User: The target is ribosome-binding factor A from unclassified Candidatus Aminicenantes.

Target sequence: MVKASEFFMKKQNETLRQKRVASLIKEEISQIILHSVEREASGLVSVTHVYVSKDLKIADIHLSFYQPQLDTHAFIHQLNRQAFHFRRLLGSRIRLKYIPALTFYLDSAPEEEEKLNRLLEKIKK

Starting minibinder sequence: QTQEERDRQTASFLRIELNILKMLLEDVRAGPDAQDPEAVAEAERAVEDAQRKLDEFERRRAQ

The predicted pose of the binder on its target:
């Protein structure tokens, strides 16, 4: 319920190094997902936010889905089981001293917005 | 949901793993590790194992 406000506060306190690493990860993970994930099953998958911890050891990657044909919670769970593979691929592609460990999260803000719009349409009458 | 829907999800996850490992193999071959036969062989085995796993799952599913 307060996840969005908690995330916003984390982003306001980020150092320049955290922001730079987060941007690199966002760009590379977006490309890896684009080339590894079938749109027919997942729909359109977008990396909406990346937060990198202050010690640069952890990266939280938030994903949203447009018109998925699969269970998005199960998908996120499976990506986390494969996080080691994503991290290795990042390590081959970006030049950092230390590649953060990755954790994927569902960003439901677009879905919540769409759900609200549908509810508002129903109560217009 | 249904067993068929769960099976489609499983196949998708196996395909993602395979695709990522293929990307890793490409990076190994294009980078400094290309001259390390152990690194190349390990990456190749990972792709072969992931492909076998997907093929085996798809074969069972088709029965």
């Amino acid at each position: 319920m307060v996840k969005a406000s908690e995330f916003f506060m984390k982003k306001q306190n980020e150092t320049l190094r955290q922001k730079r690493v987060a941007s690199l990860i966002k760009e590379e993970i977006s490309q890896i997902i684009l080339h590894s994930v079938e749109r027919e099953a997942s729909g359109l998958v977008s990396v909406t936010h990346v937060y990198v911890s202050k010690d640069l050891k952890i990266a939280d990657i938030h994903l949203s889905f447009y018109q998925p044909q699969l269970d998005t919670h199960a998908f996120i769970h499976q990506l986390n089981r494969q996080a080691f593979h994503f991290r290795r691929l990042l390590g081959s592609r970006i030049r950092l001293k230390y590649i953060p460990a990755l954790t994927f999260y569902l960003d439901s803000a677009p879905e919540e917005e769409e759900k609200l719009n549908r509810l508002l349409e129903k109560i217009k009458k | 949901q249904t067993q068929e829907e769960r099976d489609r999800q499983t196949a998708s996850f196996l395909r993602i793993e395979l695709n990522i490992l293929k990307m890793l193999l490409e990076d190994v071959r294009a980078g400094p590790d290309a001259q390390d036969p152990e690194a190349v062989a390990e990456a190749e085995r990972a792709v072969e194992d992931a492909q076998r796993k997907l093929d085996e799952f798809e074969r069972r599913r088709a029965q």

Reply: All structures and binding effects discussed here are inferred by computation, not measured.

User: The first step makes I16F and I20E in the binder's first helix. What happens?

Reply: Predicted binding is much weaker, so the starting design remains the parent sequence. Binder I16 touches target V37 and F75, and phenylalanine adds S36, L79 and F86. Binder E20 keeps isoleucine's contacts with target H85 and F86, adds Q82 and hydrogen-bonds to the F86 backbone. A crowded ring or a partly buried charge could outweigh these gains, but the effects cannot be separated.

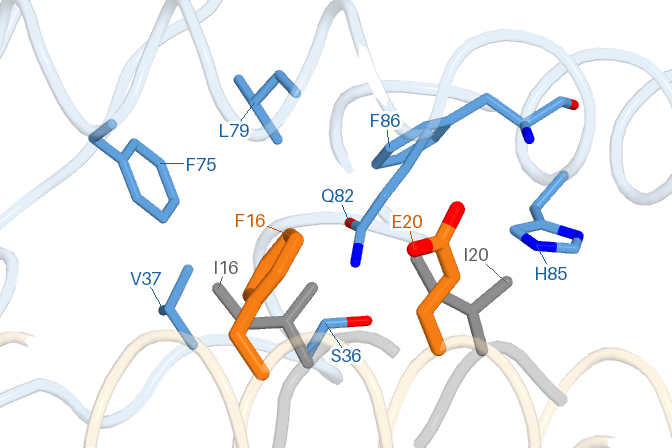
I16F and I20E near target V37, F75, H85 and F86, with old side chains gray, new ones orange and target residues blue. Here and below, any dashes link polar atoms that lie close in one sampled model; the text goes by what most predictions agree on, which may be fewer bonds.

User: What does L21M do, in the same helix?

Reply: It is predicted to improve binding and joins the parent sequence. Both leucine and methionine rest against target H85, while binder I16 gains a contact with target S36. Flexible methionine may fit more comfortably, though the contacts reveal little about why.

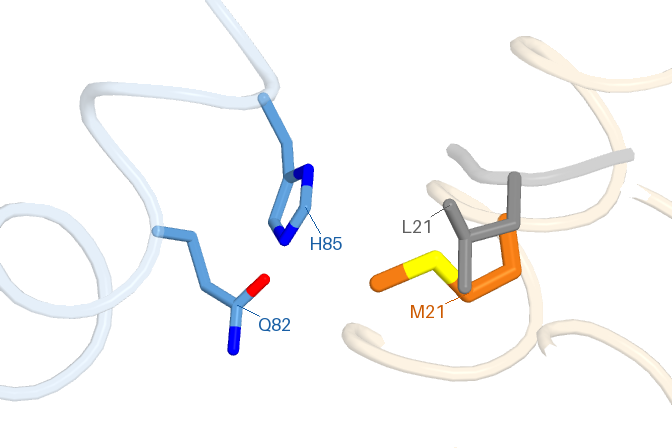
L21M beside target Q82 and H85.

User: And the same substitution further along, L24M?

Reply: It is predicted to be deleterious and is dropped. Binder L24 lies against target H85, R88 and L89, whereas methionine misses L89. Binder F13 also loses target A74 and F75. Branched leucine may fill this site better.

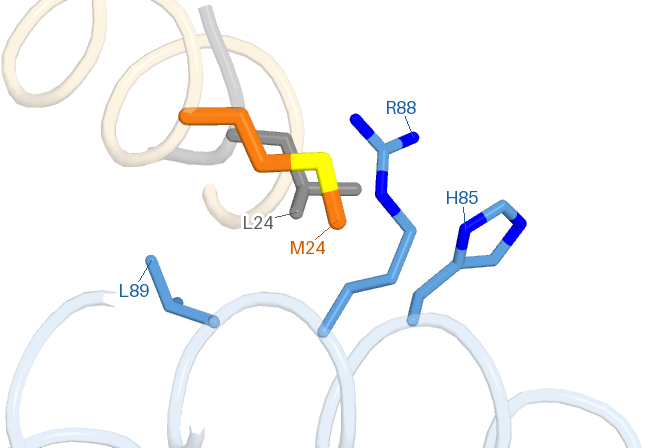
L24M with target H85, R88 and L89.

User: How do E17K and L24I fare together?

Reply: The pair is predicted to be neutral, and the parent sequence stays. Binder position 17 touches target Q82 with either charge, and I24 keeps leucine's contacts with target H85, R88 and L89. Both substitutions seem tolerated, unless their effects cancel.

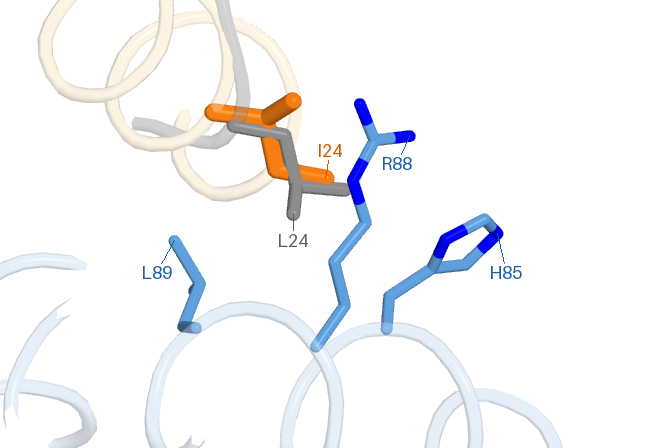
L24I with target H85, R88 and L89.

User: What if L24I is paired with Q9I?

Reply: This is predicted to weaken binding, so neither is kept. Binder Q9 touches target L70 and hydrogen-bonds to the D71 backbone. Isoleucine retains L70, but its side chain cannot form that bond. Binder I24 also loses target H85. Since L24I appears in the neutral pair, Q9I is the likelier cause, though it is not isolated.

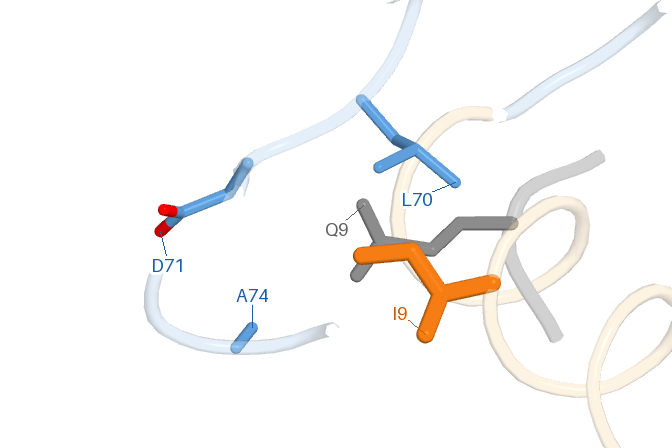
Q9I near target L70, D71 and A74.

User: What about I20N alone?

Reply: Predicted binding is about the same, and I20 stays. Isoleucine touches target Q82, H85 and F86, while asparagine touches F86 and L89. Binder F13 trades target A74 and F75 for Q82, forming a hydrogen bond through its own backbone. That may offset placing a polar group against greasy residues.

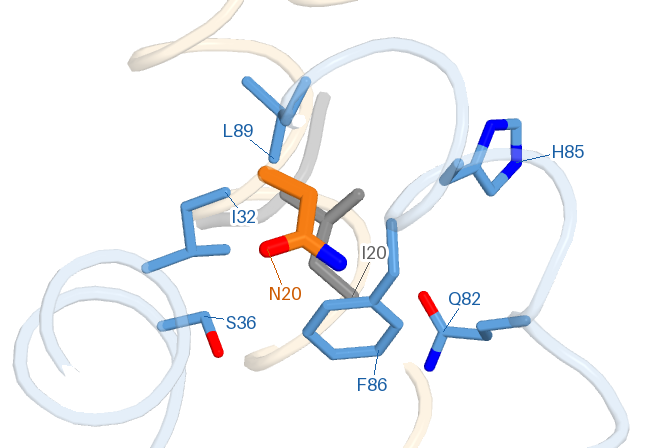
I20N among target Q82, H85, F86 and L89.

User: How does the next step, Q9P with L24Q, compare?

Reply: It is inferior by the score and is set aside. Binder P9 loses target L70 and the bond to D71, Q24 retains only target L89, and the binder shifts position. Proline can disturb a helix, and glutamine is less hydrophobic than leucine, so either could contribute.

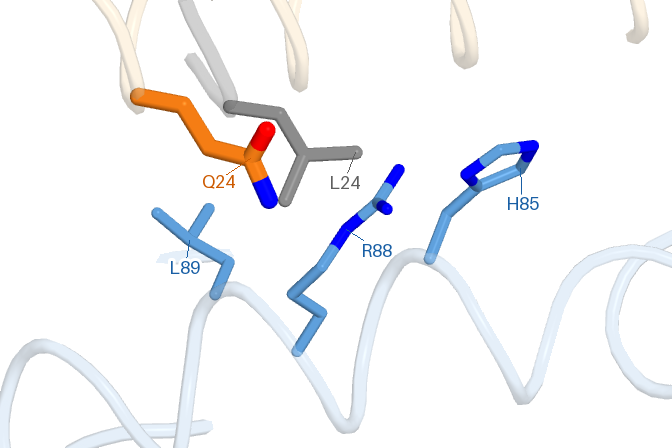
L24Q with target H85, R88 and L89.

User: What comes of E17H with I20L?

Reply: The pair is predicted to be beneficial, and both enter the parent sequence. Where binder E17 only touches target Q82, histidine hydrogen-bonds to it and rests against H85. Binder L20 keeps target Q82, H85 and F86 and also reaches S36 and L89. The new bond and leucine's different branching may both help, but neither can be credited alone.

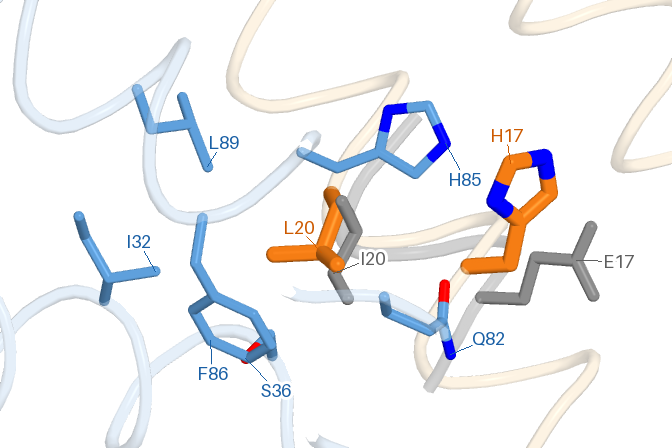
I20L and E17H near target S36, Q82, H85, F86 and L89.

User: Does E5Q, early in the first helix, change anything?

Reply: It is predicted to be neutral and is not retained. Neither side chain makes lasting contact with the target, which probably explains why removing the charge matters little.

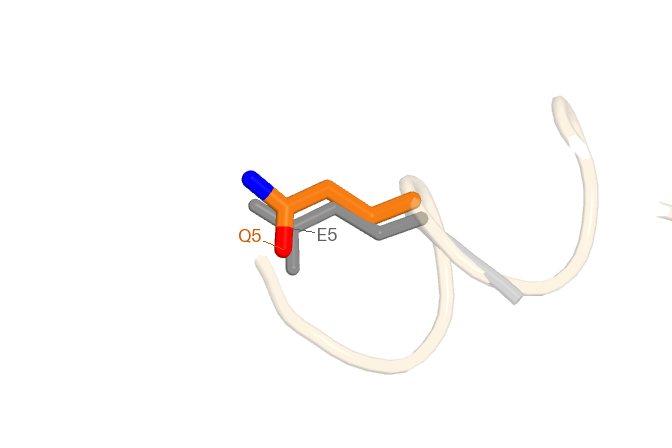
E5Q, with no target residue close enough to draw.

User: What about R15Y with L20F?

Reply: They are predicted to impair binding greatly, and both are discarded. Binder R15 forms a salt bridge with target E38. Tyrosine touches S36, V37 and E38 but cannot pair with the charge. Binder F20 keeps leucine's contacts and adds target I32. The lost salt bridge, an oversized ring at position 20, or both may be responsible.

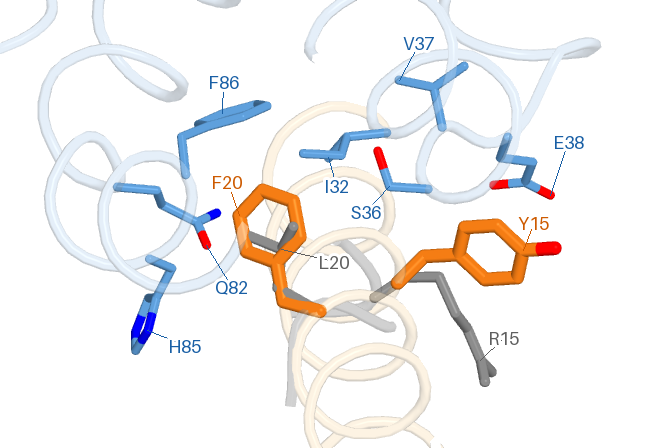
L20F and R15Y near target I32, S36, V37, E38 and F86.

User: And N19F by itself?

Reply: Predicted binding is far weaker, so N19 stays. Its amide hydrogen-bonds to the backbone of target S36. Phenylalanine touches H35 and S36 but cannot replace that bond, and neighbouring contacts, binder L20 with target S36 and binder M23 with target H35, disappear. The site appears to suit a small polar group.

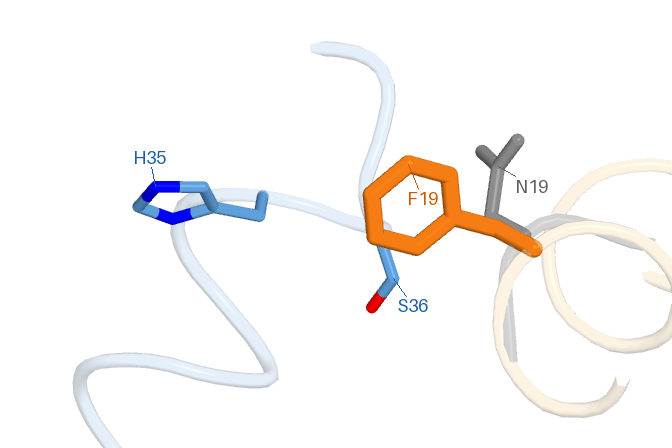
N19F beside target H35 and S36.

User: How does H17Y do?

Reply: It is far inferior by the score, and the parent sequence is unchanged. Binder H17 hydrogen-bonds to target Q82 and touches H85. The tyrosine variant has no reliably predicted placement on the target, so its contacts are unknown. The larger ring may not fit, but that is conjecture.

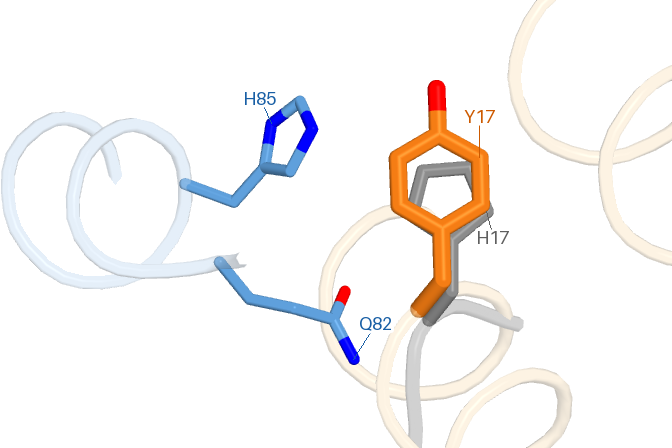
H17Y laid onto the earlier design's pose, near target Q82 and H85.

User: What is the effect of I16M?

Reply: It is predicted to strengthen binding and is carried forward. Binder I16 touches target V37 and F75, and methionine extends this to S36, Q78 and L79. Binder S12 gains a hydrogen bond to target E38, and binder F13 returns to target A74 and F75. A long, flexible side chain seems to fill this largely hydrophobic patch well.

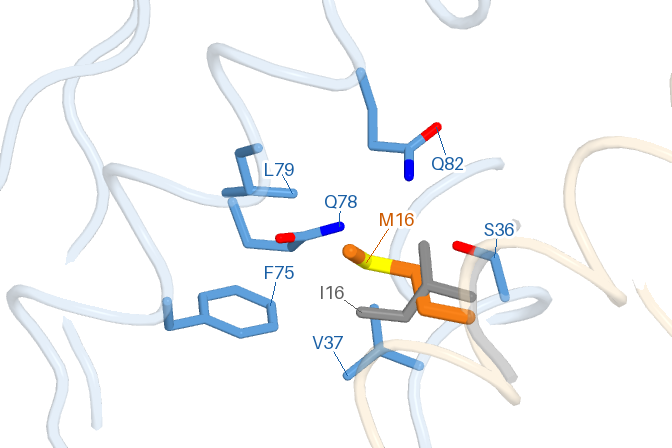
I16M among target S36, V37, F75, Q78 and L79.

User: What happens with Q1E, at the binder's tip, and D27G in the first helix?

Reply: The pair is predicted to be deleterious and is left out. Binder Q1 only grazes target D71, and glutamate makes no lasting contact. Binder D27 hydrogen-bonds to target S92 and forms a salt bridge with R93, and glycine loses both. Glycine also tends to loosen helices, making D27G the more plausible cause, though it is not tested alone.

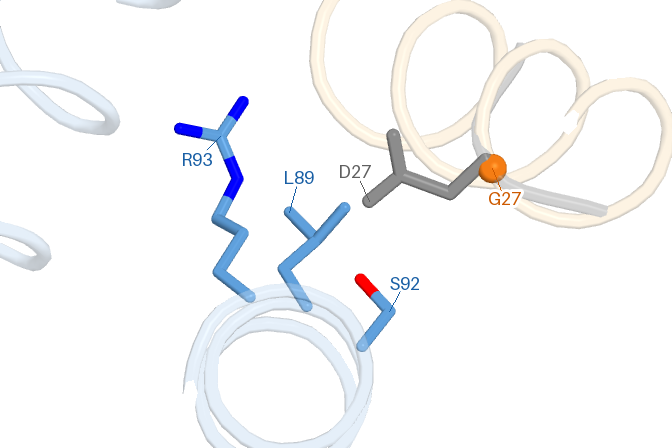
D27G near target L89, S92 and R93.

User: And M16T with M23V?

Reply: Predicted binding is much weaker, so both methionines stay. Binder T16 only brushes target S36, V37 and F75, losing Q78 and L79. Binder M23 touches target I32, H35 and L89, while valine reaches only L89. Both replacements are shorter and less suited to helices, and either may leave a gap.

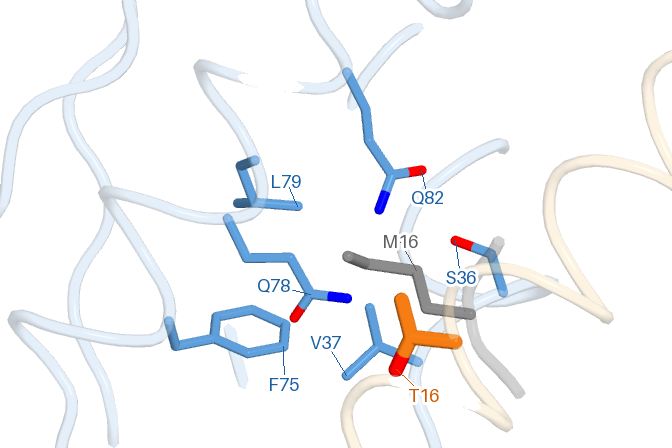
M16T near target S36, V37, F75, Q78 and L79.

User: What does Q3E do?

Reply: Predicted binding is essentially unchanged, and Q3 stays. Neither residue has a lasting target contact, so the added charge probably has little to act on.

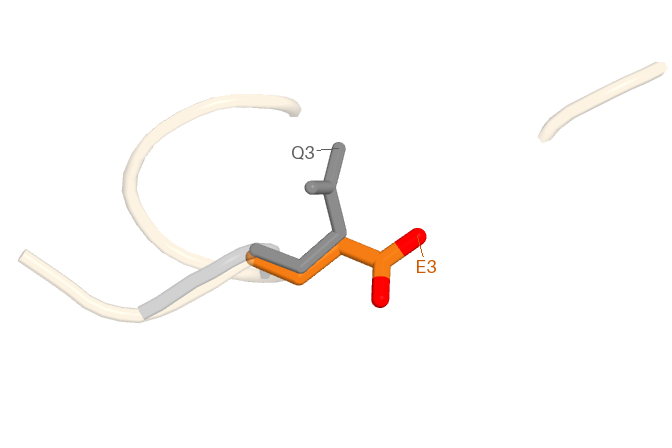
Q3E, with no target residue close enough to draw.

User: How about M16F with D27E?

Reply: They are predicted to weaken binding and are not adopted. Binder F16 keeps most of methionine's contacts, losing target Q78 but gaining Q82 and F86. Binder E27 preserves the hydrogen bond to target S92 and the salt bridge with R93, though it no longer packs against R93. The rigid ring may fit poorly, as in the first step, but both times another substitution accompanies it.

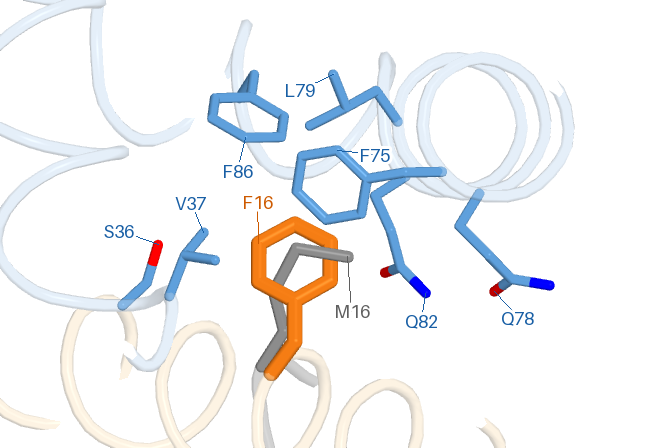
M16F among target V37, F75, Q78, L79, Q82 and F86.

User: Which design is best overall?

Reply: The parent sequence carrying L21M, E17H, I20L and I16M. Its predicted binding is far stronger than the starting design's, and its interface is modelled with confidence.

Final sequence: QTQEERDRQTASFLRMHLNLMKMLLEDVRAGPDAQDPEAVAEAERAVEDAQRKLDEFERRRAQ

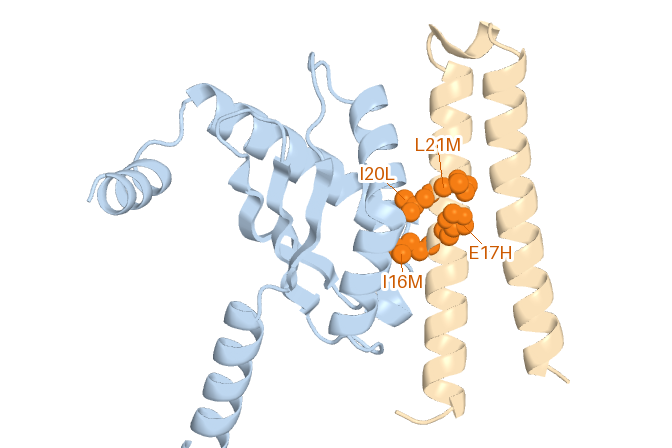
The final complex, with the target pale blue, the binder pale orange and side chains that differ from the start as orange spheres.

User: What does this target want from a binder?

Reply: The predictions favor a helix with a hydrophobic face that fits without excess bulk. Binder M16 reaches target V37, F75 and L79, beside binder F13 on target A74 and F75. Binder L20 meets target F86, M21 meets H85, M23 meets I32, H35 and L89, and L24 meets H85, R88 and L89. The methionines at 16 and 21 have the clearest support, since each improves predicted binding alone.

Around that face, they favor polar partners: binder Q9 for the target D71 backbone, S12 and R15 for target E38, H17 for target Q82, N19 for the target S36 backbone, and D27 for target S92 and R93. Binder positions 3 and 5 tolerate the charge changes tried.

They disfavor tyrosine at 17, phenylalanine at 19 and methionine at 24. Paired substitutions also suggest, less firmly, avoiding large rings at 15, 16 and 20, glutamate at 20, short side chains at 16 and 23, and the loss of hydrogen bonding at 9 or 27.